Cytidine deaminase from an unclassified member of the Halobacteriales, a member of the enzyme family that converts cytidine to uridine, presented its binder with a surface of mixed character. Aromatic side chains (Tyr16, Tyr19, Tyr22, Phe46) lay close to acidic ones (Glu21, Glu53, Glu77, Asp79), and a loop through Cys84 ran alongside. A binder therefore had to cover greasy rings without burying polar groups unsatisfied or crowding negative charge against negative charge. The binder was a nanobody, a single antibody domain that reaches its target mainly through three loops, CDR1 to CDR3. All structures and binding effects described here were inferred by computation; none was observed in an experiment. Residues are numbered sequentially along each chain, not by an antibody scheme.

Target sequence: MSELLEEARAAVDAAYAPYSEYGVGAALRTADGTVYTGCNIENANFSNSLHAEEVALGTAVRDGHREFDRVAVSSAERDGVTPCGMCRQSLAEFCEESFLVVCEGEDGPVEYELGELLPETISREMVER

Starting nanobody, the first parent: QVQLQESGGGLVQPGGSLRLSCAASGLTYSRNVMSWYRQAPGKERELVATTSTSGDYTQYADSVKGRFTISRDNAKNTVSLQMNSLKPEDTAVYYCNLIDYYYPYEDEYWGQGTQVTVSS

Predicted starting complex, target first:
Amino acid sequence: MSELLEEARAAVDAAYAPYSEYGVGAALRTADGTVYTGCNIENANFSNSLHAEEVALGTAVRDGHREFDRVAVSSAERDGVTPCGMCRQSLAEFCEESFLVVCEGEDGPVEYELGELLPETISREMVER
Amino acid sequence: QVQLQESGGGLVQPGGSLRLSCAASGLTYSRNVMSWYRQAPGKERELVATTSTSGDYTQYADSVKGRFTISRDNAKNTVSLQMNSLKPEDTAVYYCNLIDYYYPYEDEYWGQGTQVTVSS
Repeated sequence: MSELLEEARAAVDAAYAPYSEYGVGAALRTADGTVYTGCNIENANFSNSLHAEEVALGTAVRDGHREFDRVAVSSAERDGVTPCGMCRQSLAEFCEESFLVVCEGEDGPVEYELGELLPETISREMVER
Repeated sequence: QVQLQESGGGLVQPGGSLRLSCAASGLTYSRNVMSWYRQAPGKERELVATTSTSGDYTQYADSVKGRFTISRDNAKNTVSLQMNSLKPEDTAVYYCNLIDYYYPYEDEYWGQGTQVTVSS
């Protein structure tokens, strides 16, 4: 757990986030134990920015991976960010509800199952449009 | 509810200057990205300039570099666009854009637009 979160933390350093000034890192582990990392990549057209989790997932899928067991997400402020609704749905395409999402918490790392995160994200996306 | 209030548009001769201003109210999050876009008749809306949450990082469309300056005053939640050496090609409706931001949540808002006309 903490090893994957440390990988996500390290990926924050590579973030290109000059507009929000908020770096985010992700580390995604495949079923065979391979780790792919990602960081947010912002754009002057800010809505076109890429999220850290999507970068990690895209890299892993490009390399031929289809099965994953967990993802860790961290930020420059270590403030407990979770994957966005788009990222949760992208993960759900490949992952069971028992897939683990590891985040920062006030008293150390916090784990969620993907299934417990999906309903909130879908609802928010549908309502906030 | 976030609201954006634009001002400063008008008619100006080529080579002249205008300063656009946009004030934001009702922000939910501590971070936001503010930008100016423009749209000429029959064309797509295009990015003109963007400034970071702190104001320390800016980016410009190539067509306006060296002539336009974006700046922000975070105490007043106001972004400005100083437009110098204006050309007829700069004629457009200029829109203020704000993305109220708390990763991964991005709530985008647009102003009503202000007309800038550059003609002799």

The first variant carried Pro104→Thr in CDR3, where the parent's proline packed against target Cys84. After this swap, the predicted affinity for the target was far lower, and the parent was kept. The model gave no reliable placement for Thr104. A plausible reason is that threonine's polar hydroxyl suited the cysteine contact less well than nonpolar proline.

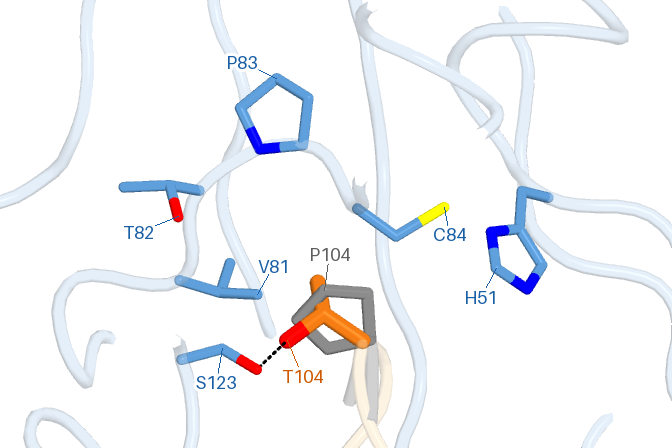
Close-up of Pro104→Thr, with the old side chain in gray, the new one in orange and target residues including His51, Pro83 and Cys84 in blue. Each close-up shows one of several predicted models, with close polar atoms joined by dashes; a bond that most other predictions lack is treated as absent in the text.

Glu108→Gly lay near the end of CDR3, where the parent's glutamate only grazed target Ser47. Against the target, the swap made for a worse binder by prediction, so the parent stayed. Gly108 could not be placed with confidence. Glycine has no side chain to offer Ser47 and loosens the backbone, which may have contributed, although the contact lost was small.

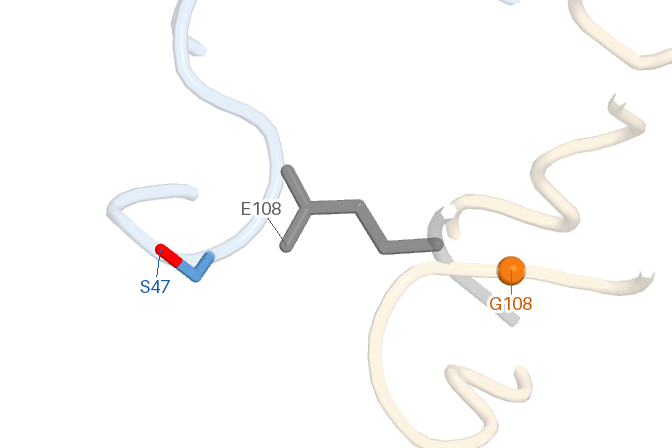
Close-up of Glu108→Gly beside target Ser47.

Arg31→His changed CDR1. The parent's arginine formed a salt bridge with target Glu77, hydrogen-bonded to the backbone of Ser20 and Glu21, and packed on Tyr22. For variant Arg31→His, the prediction was a loss of affinity, and the parent was retained. No dependable position emerged for His31. Histidine is shorter and mostly uncharged at neutral pH, so it was probably a weaker partner for Glu77.

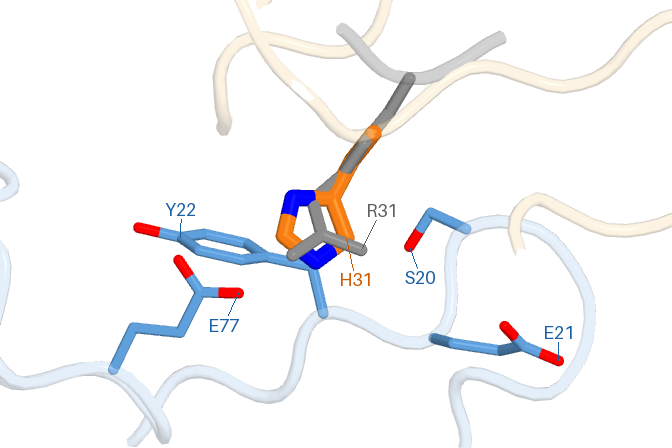
Close-up of Arg31→His, with target Ser20, Glu21, Tyr22 and Glu77.

Pro104→Ser returned to the CDR3 proline that packed on target Cys84. After the swap, the affinity for the target was predicted to be lower, and the parent did not change. The placement of Ser104 was again uncertain. As with threonine, a small polar side chain was probably a poorer match for Cys84 than proline.

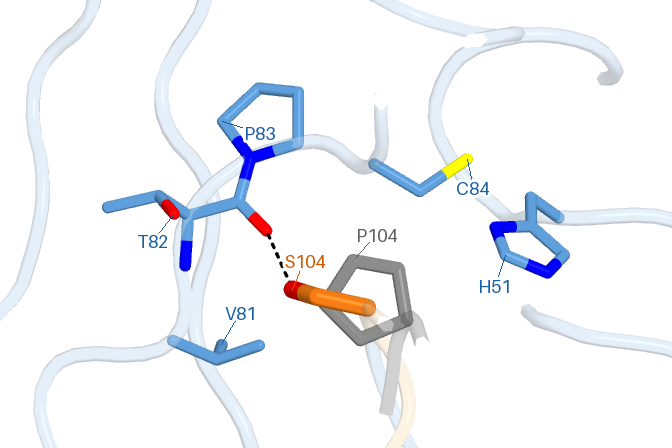
Close-up of Pro104→Ser, with target residues including His51, Pro83 and Cys84.

Tyr57→Thr altered CDR2, where the parent's tyrosine hydrogen-bonded to target Tyr16 and packed on Pro18 and Tyr19. Against the target, the swap made for an essentially unchanged binder by prediction, and the parent was kept. Thr57 held only the Pro18 contact. The contacts lost would have suggested some cost, so they do not explain the parity; the ring may have added little here.

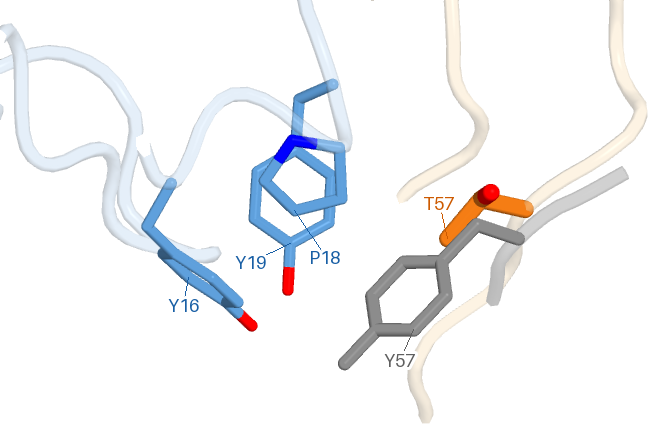
Close-up of Tyr57→Thr, with target Tyr16, Pro18 and Tyr19.

The next variant combined Tyr57→Phe + Ile99→Val + Asp100→Glu + Pro104→Glu, one swap in CDR2 and three in CDR3. In the parent, Tyr57 touched target Tyr16, Pro18 and Tyr19, Ile99 packed on Phe46 and Ser47, Asp100 had no steady contact, and Pro104 sat on Cys84. For this variant, the prediction was a gain in affinity, and it became the new parent. Phe57 kept Pro18 and Tyr19, Val99 kept Phe46, and Glu100 still touched nothing steadily. Glu104 packed on Val24, His51 and Cys84 and hydrogen-bonded to the backbone of Cys84, despite lying near the like-charged Glu53. The binder also shifted on the target, with contacts gained and lost elsewhere. Glu104's added contacts may have helped, but the four swaps cannot be separated.

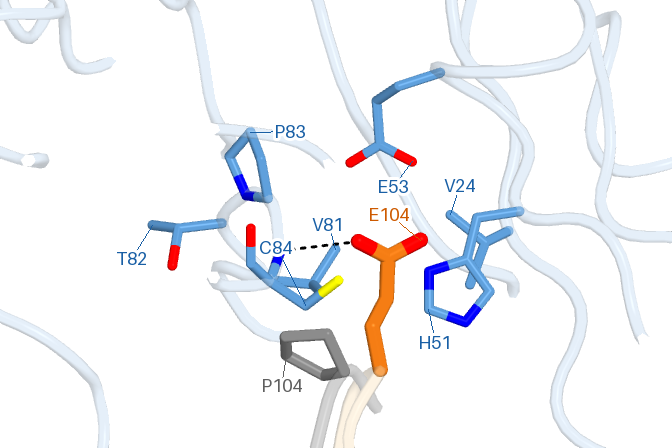
Close-up of Pro104→Glu from the four-swap variant, with target residues including Val24, His51, Glu53 and Cys84.

Gln59→Leu, at the edge of CDR2, replaced a glutamine that packed on target Tyr19. After the swap, the predicted affinity for the target was about the same, so the parent stood. Leu59 made only faint contact with Tyr19 and Ala44. This position probably carried little of the binding, whether its side chain was polar or greasy.

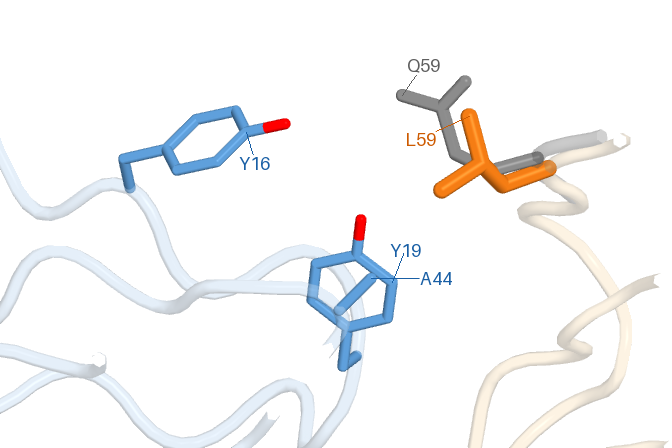
Close-up of Gln59→Leu, with target Tyr16, Tyr19 and Ala44.

Tyr101→Ile fell in the middle of CDR3, where the parent's tyrosine packed on target Ser20. Against the target, the swap made for a better binder by prediction, and it was carried forward as the new parent. Ile101 packed on both Ser20 and Phe46. Binder Val33 also regained Phe46, and Tyr37 regained its hydrogen bond to Asn45, while Glu108 lost its contact with Phe46. A compact, nonpolar side chain plausibly suited the greasy Phe46.

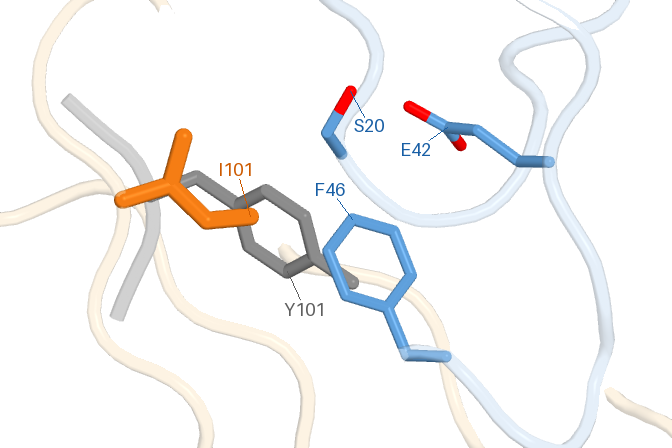
Close-up of Tyr101→Ile, with target Ser20, Glu42 and Phe46.

Thr50→Phe + Phe57→Trp + Gln59→Trp + Val99→Ala placed three large aromatics in CDR2 and trimmed one CDR3 side chain. The parent's Thr50 packed on target Tyr19 and hydrogen-bonded to the backbone of Ala44; Phe57 packed on Pro18 and Tyr19, Gln59 on Tyr19 and Ala44, and Val99 on Phe46. For this variant, the prediction was a large loss of affinity, and the parent remained. None of the four new side chains could be placed reliably. Crowding from the added bulk around Tyr19 is one possible cause, but no single swap can be blamed.

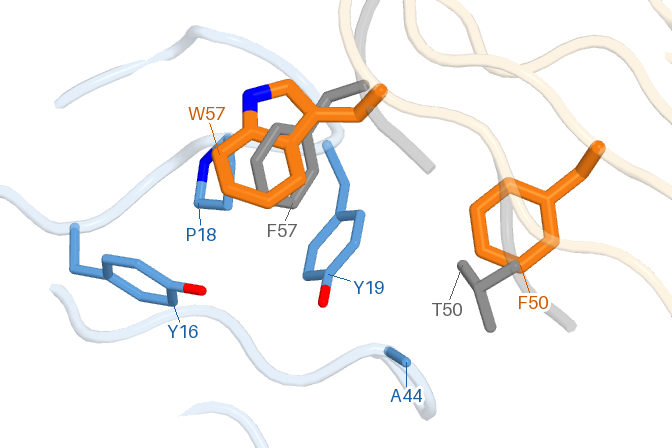
Close-up of Thr50→Phe and Phe57→Trp, with target Tyr16, Pro18, Tyr19 and Ala44.

Tyr29→Trp + Ser52→Arg + Ser54→Ala + Tyr105→Thr touched all three CDRs. In the parent, Tyr29 had no steady contact. Ser52 packed on target Tyr19 and hydrogen-bonded to Glu21, Ser54 bonded to Glu21 through both backbone and side chain, and Tyr105 packed on Cys84 and Ile122. After these swaps, the predicted affinity for the target was far lower, and the parent was kept. The new side chains had no trustworthy positions. Arginine's charge should in principle attract Glu21, so charge alone does not account for the result; losing the serine hydroxyls and the Tyr105 ring may have contributed.

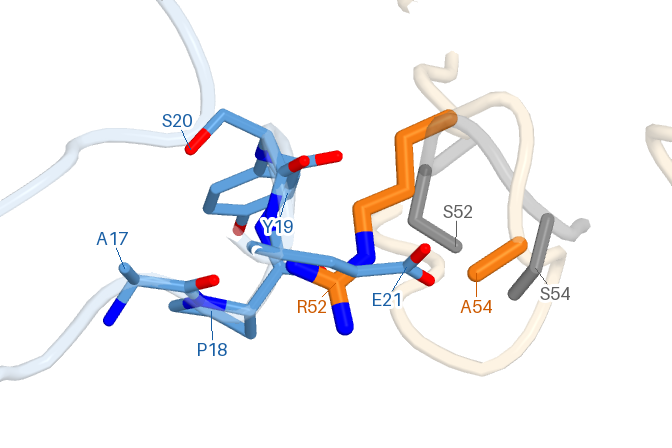
Close-up of Ser52→Arg and Ser54→Ala, with the variant laid onto the earlier design's pose near target Tyr19, Ser20 and Glu21.

Glu108→Tyr came back to the CDR3 position whose glutamate, in the current parent, hydrogen-bonded to target Ser47. Against the target, the swap made for a better binder by prediction, and it became the new parent. Tyr108 packed on Ser47 instead of hydrogen-bonding to it. Nearby, binder Thr50 exchanged its hydrogen bond to the backbone of Ala44 for packing on that residue. Tyrosine's larger surface may have favored the contact.

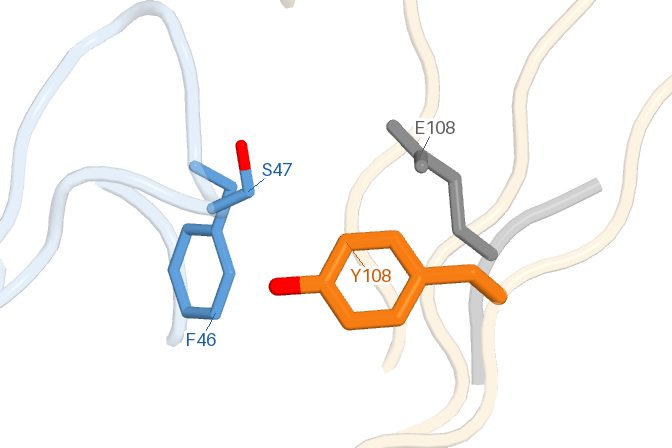
Close-up of Glu108→Tyr, with target Phe46 and Ser47.

Glu100→Trp + Glu104→Pro + Glu106→Tyr + Tyr108→Glu rewrote much of CDR3, restoring the starting residues at 104 and 108. In the parent, Glu100 had no steady contact, Glu104 engaged target Val24, His51 and Cys84, Glu106 packed on Phe46 and hydrogen-bonded to His51, and Tyr108 packed on Ser47. For this variant, the prediction was a large loss of affinity, and the parent stood. Pro104 kept only Cys84, Tyr106 gained Ser47 but gave up the His51 hydrogen bond, and Trp100 and Glu108 touched nothing steadily. The binder also shifted. Lost polar contacts with His51 and the Cys84 backbone may have mattered, though the swaps cannot be ranked.

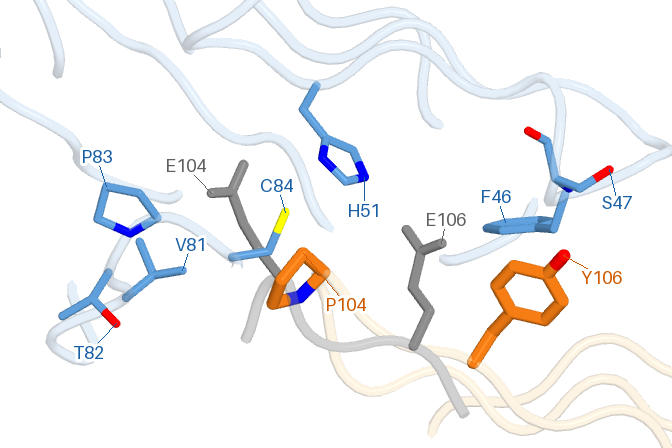
Close-up of Glu104→Pro and Glu106→Tyr, with target residues including Phe46, Ser47, His51 and Cys84.

Thr28→Ile + Tyr29→Arg + Val33→His + Thr53→Lys combined three CDR1 swaps with one in CDR2. The parent's Thr28 had no steady contact, and Tyr29 only brushed target Val127. Val33 packed on Tyr19 and Phe46, while Thr53 hydrogen-bonded to the backbone of Tyr19 through both its own backbone and its side chain. After these swaps, the affinity for the target was predicted to be far lower, and the parent was unchanged. No new side chain was confidently placed. Polar histidine was probably a poor substitute for valine against two rings, but the joint result does not isolate it.

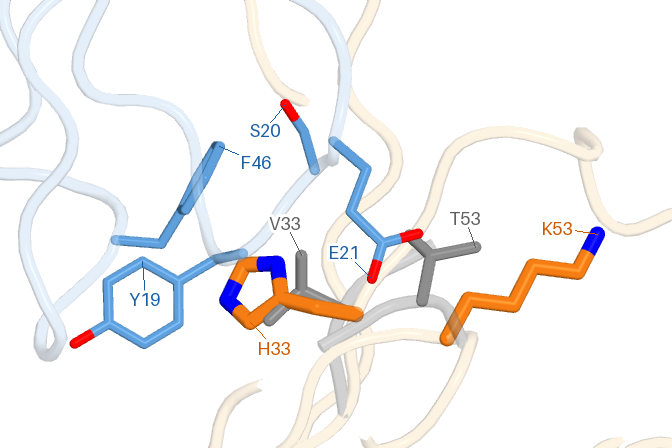
Close-up of Val33→His and Thr53→Lys, with the variant laid onto the earlier design's pose near target Tyr19, Ser20, Glu21 and Phe46.

Asn32→Tyr changed a CDR1 residue that had no steady contact with the target. Against the target, the swap made for a binder predicted to be about the same, and the parent was kept. Tyr32 made no steady contact either, which fits the parity.

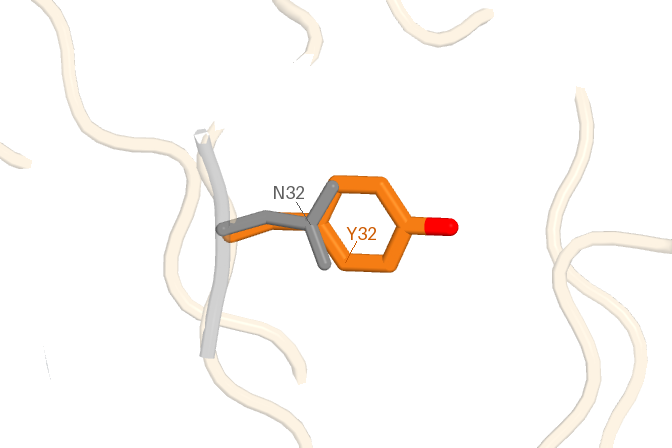
Close-up of Asn32→Tyr, where no target residue lies close enough to be drawn.

Glu104→Phe, in CDR3, replaced the glutamate that packed on target Val24, His51 and Cys84 and hydrogen-bonded to the backbone of Cys84, with like-charged Glu53 nearby. For variant Glu104→Phe, the prediction was a large loss of affinity, and the parent was retained. Phe104 had no reliable placement. Phenylalanine removed the nearby like charge but could not replace the side-chain hydrogen bond, which may have outweighed that relief.

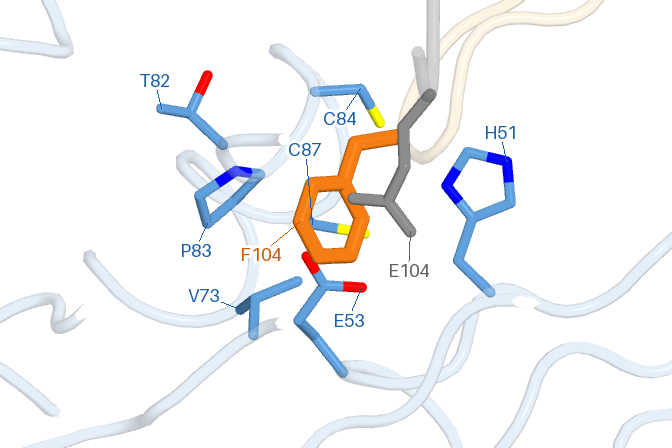
Close-up of Glu104→Phe, with the variant laid onto the earlier design's pose near target residues including His51, Glu53 and Cys84.

The best design was therefore the parent that arose from Glu108→Tyr. It differed from the starting nanobody by Tyr57→Phe, Ile99→Val, Asp100→Glu, Tyr101→Ile, Pro104→Glu and Glu108→Tyr. Its predicted affinity was far higher than the starting design's, with moderate confidence in the modelled interface.

Best nanobody: QVQLQESGGGLVQPGGSLRLSCAASGLTYSRNVMSWYRQAPGKERELVATTSTSGDFTQYADSVKGRFTISRDNAKNTVSLQMNSLKPEDTAVYYCNLVEIYYEYEDYYWGQGTQVTVSS

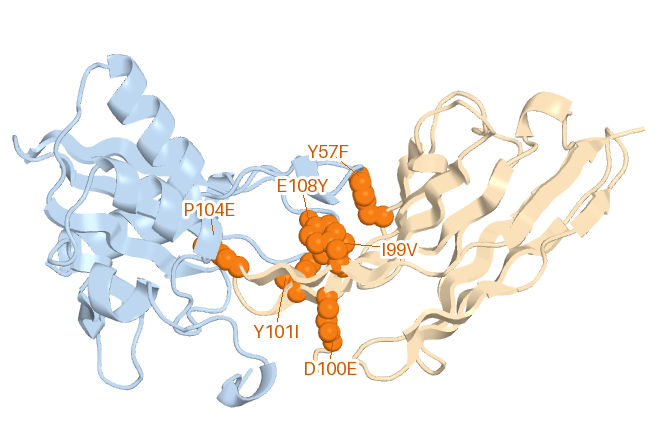
The whole complex, with the target in pale blue, the binder in pale orange and the side chains that differ from the start as orange spheres.

Taken together, the predictions favored a binder that met target Phe46 with compact nonpolar side chains. Isoleucine at 101 was supported by a swap tested alone; valines at 33 and 99 made similar contacts but were changed only in groups. At 108, tyrosine against Ser47 was favored over glutamate, and glycine was to be avoided. At 31, arginine was favored over histidine, consistent with a need for positive charge near Glu77. Position 104 was the most sensitive: glutamate was favored in the final setting, where phenylalanine was strongly disfavored, while threonine and serine both did worse than the original proline. Glutamate's own benefit over proline was never isolated. In CDR2, small hydroxyl side chains at 50, 52, 53 and 54 met Tyr19, Glu21 and Ala44, and keeping them was the cautious choice, because every group of swaps that disturbed them fared far worse. The same caution applied to Glu106, which hydrogen-bonded to His51. Positions 32, 57 and 59 tolerated the single swaps tried there, leaving them freer to vary, although the group that put tryptophan at both 57 and 59 did badly.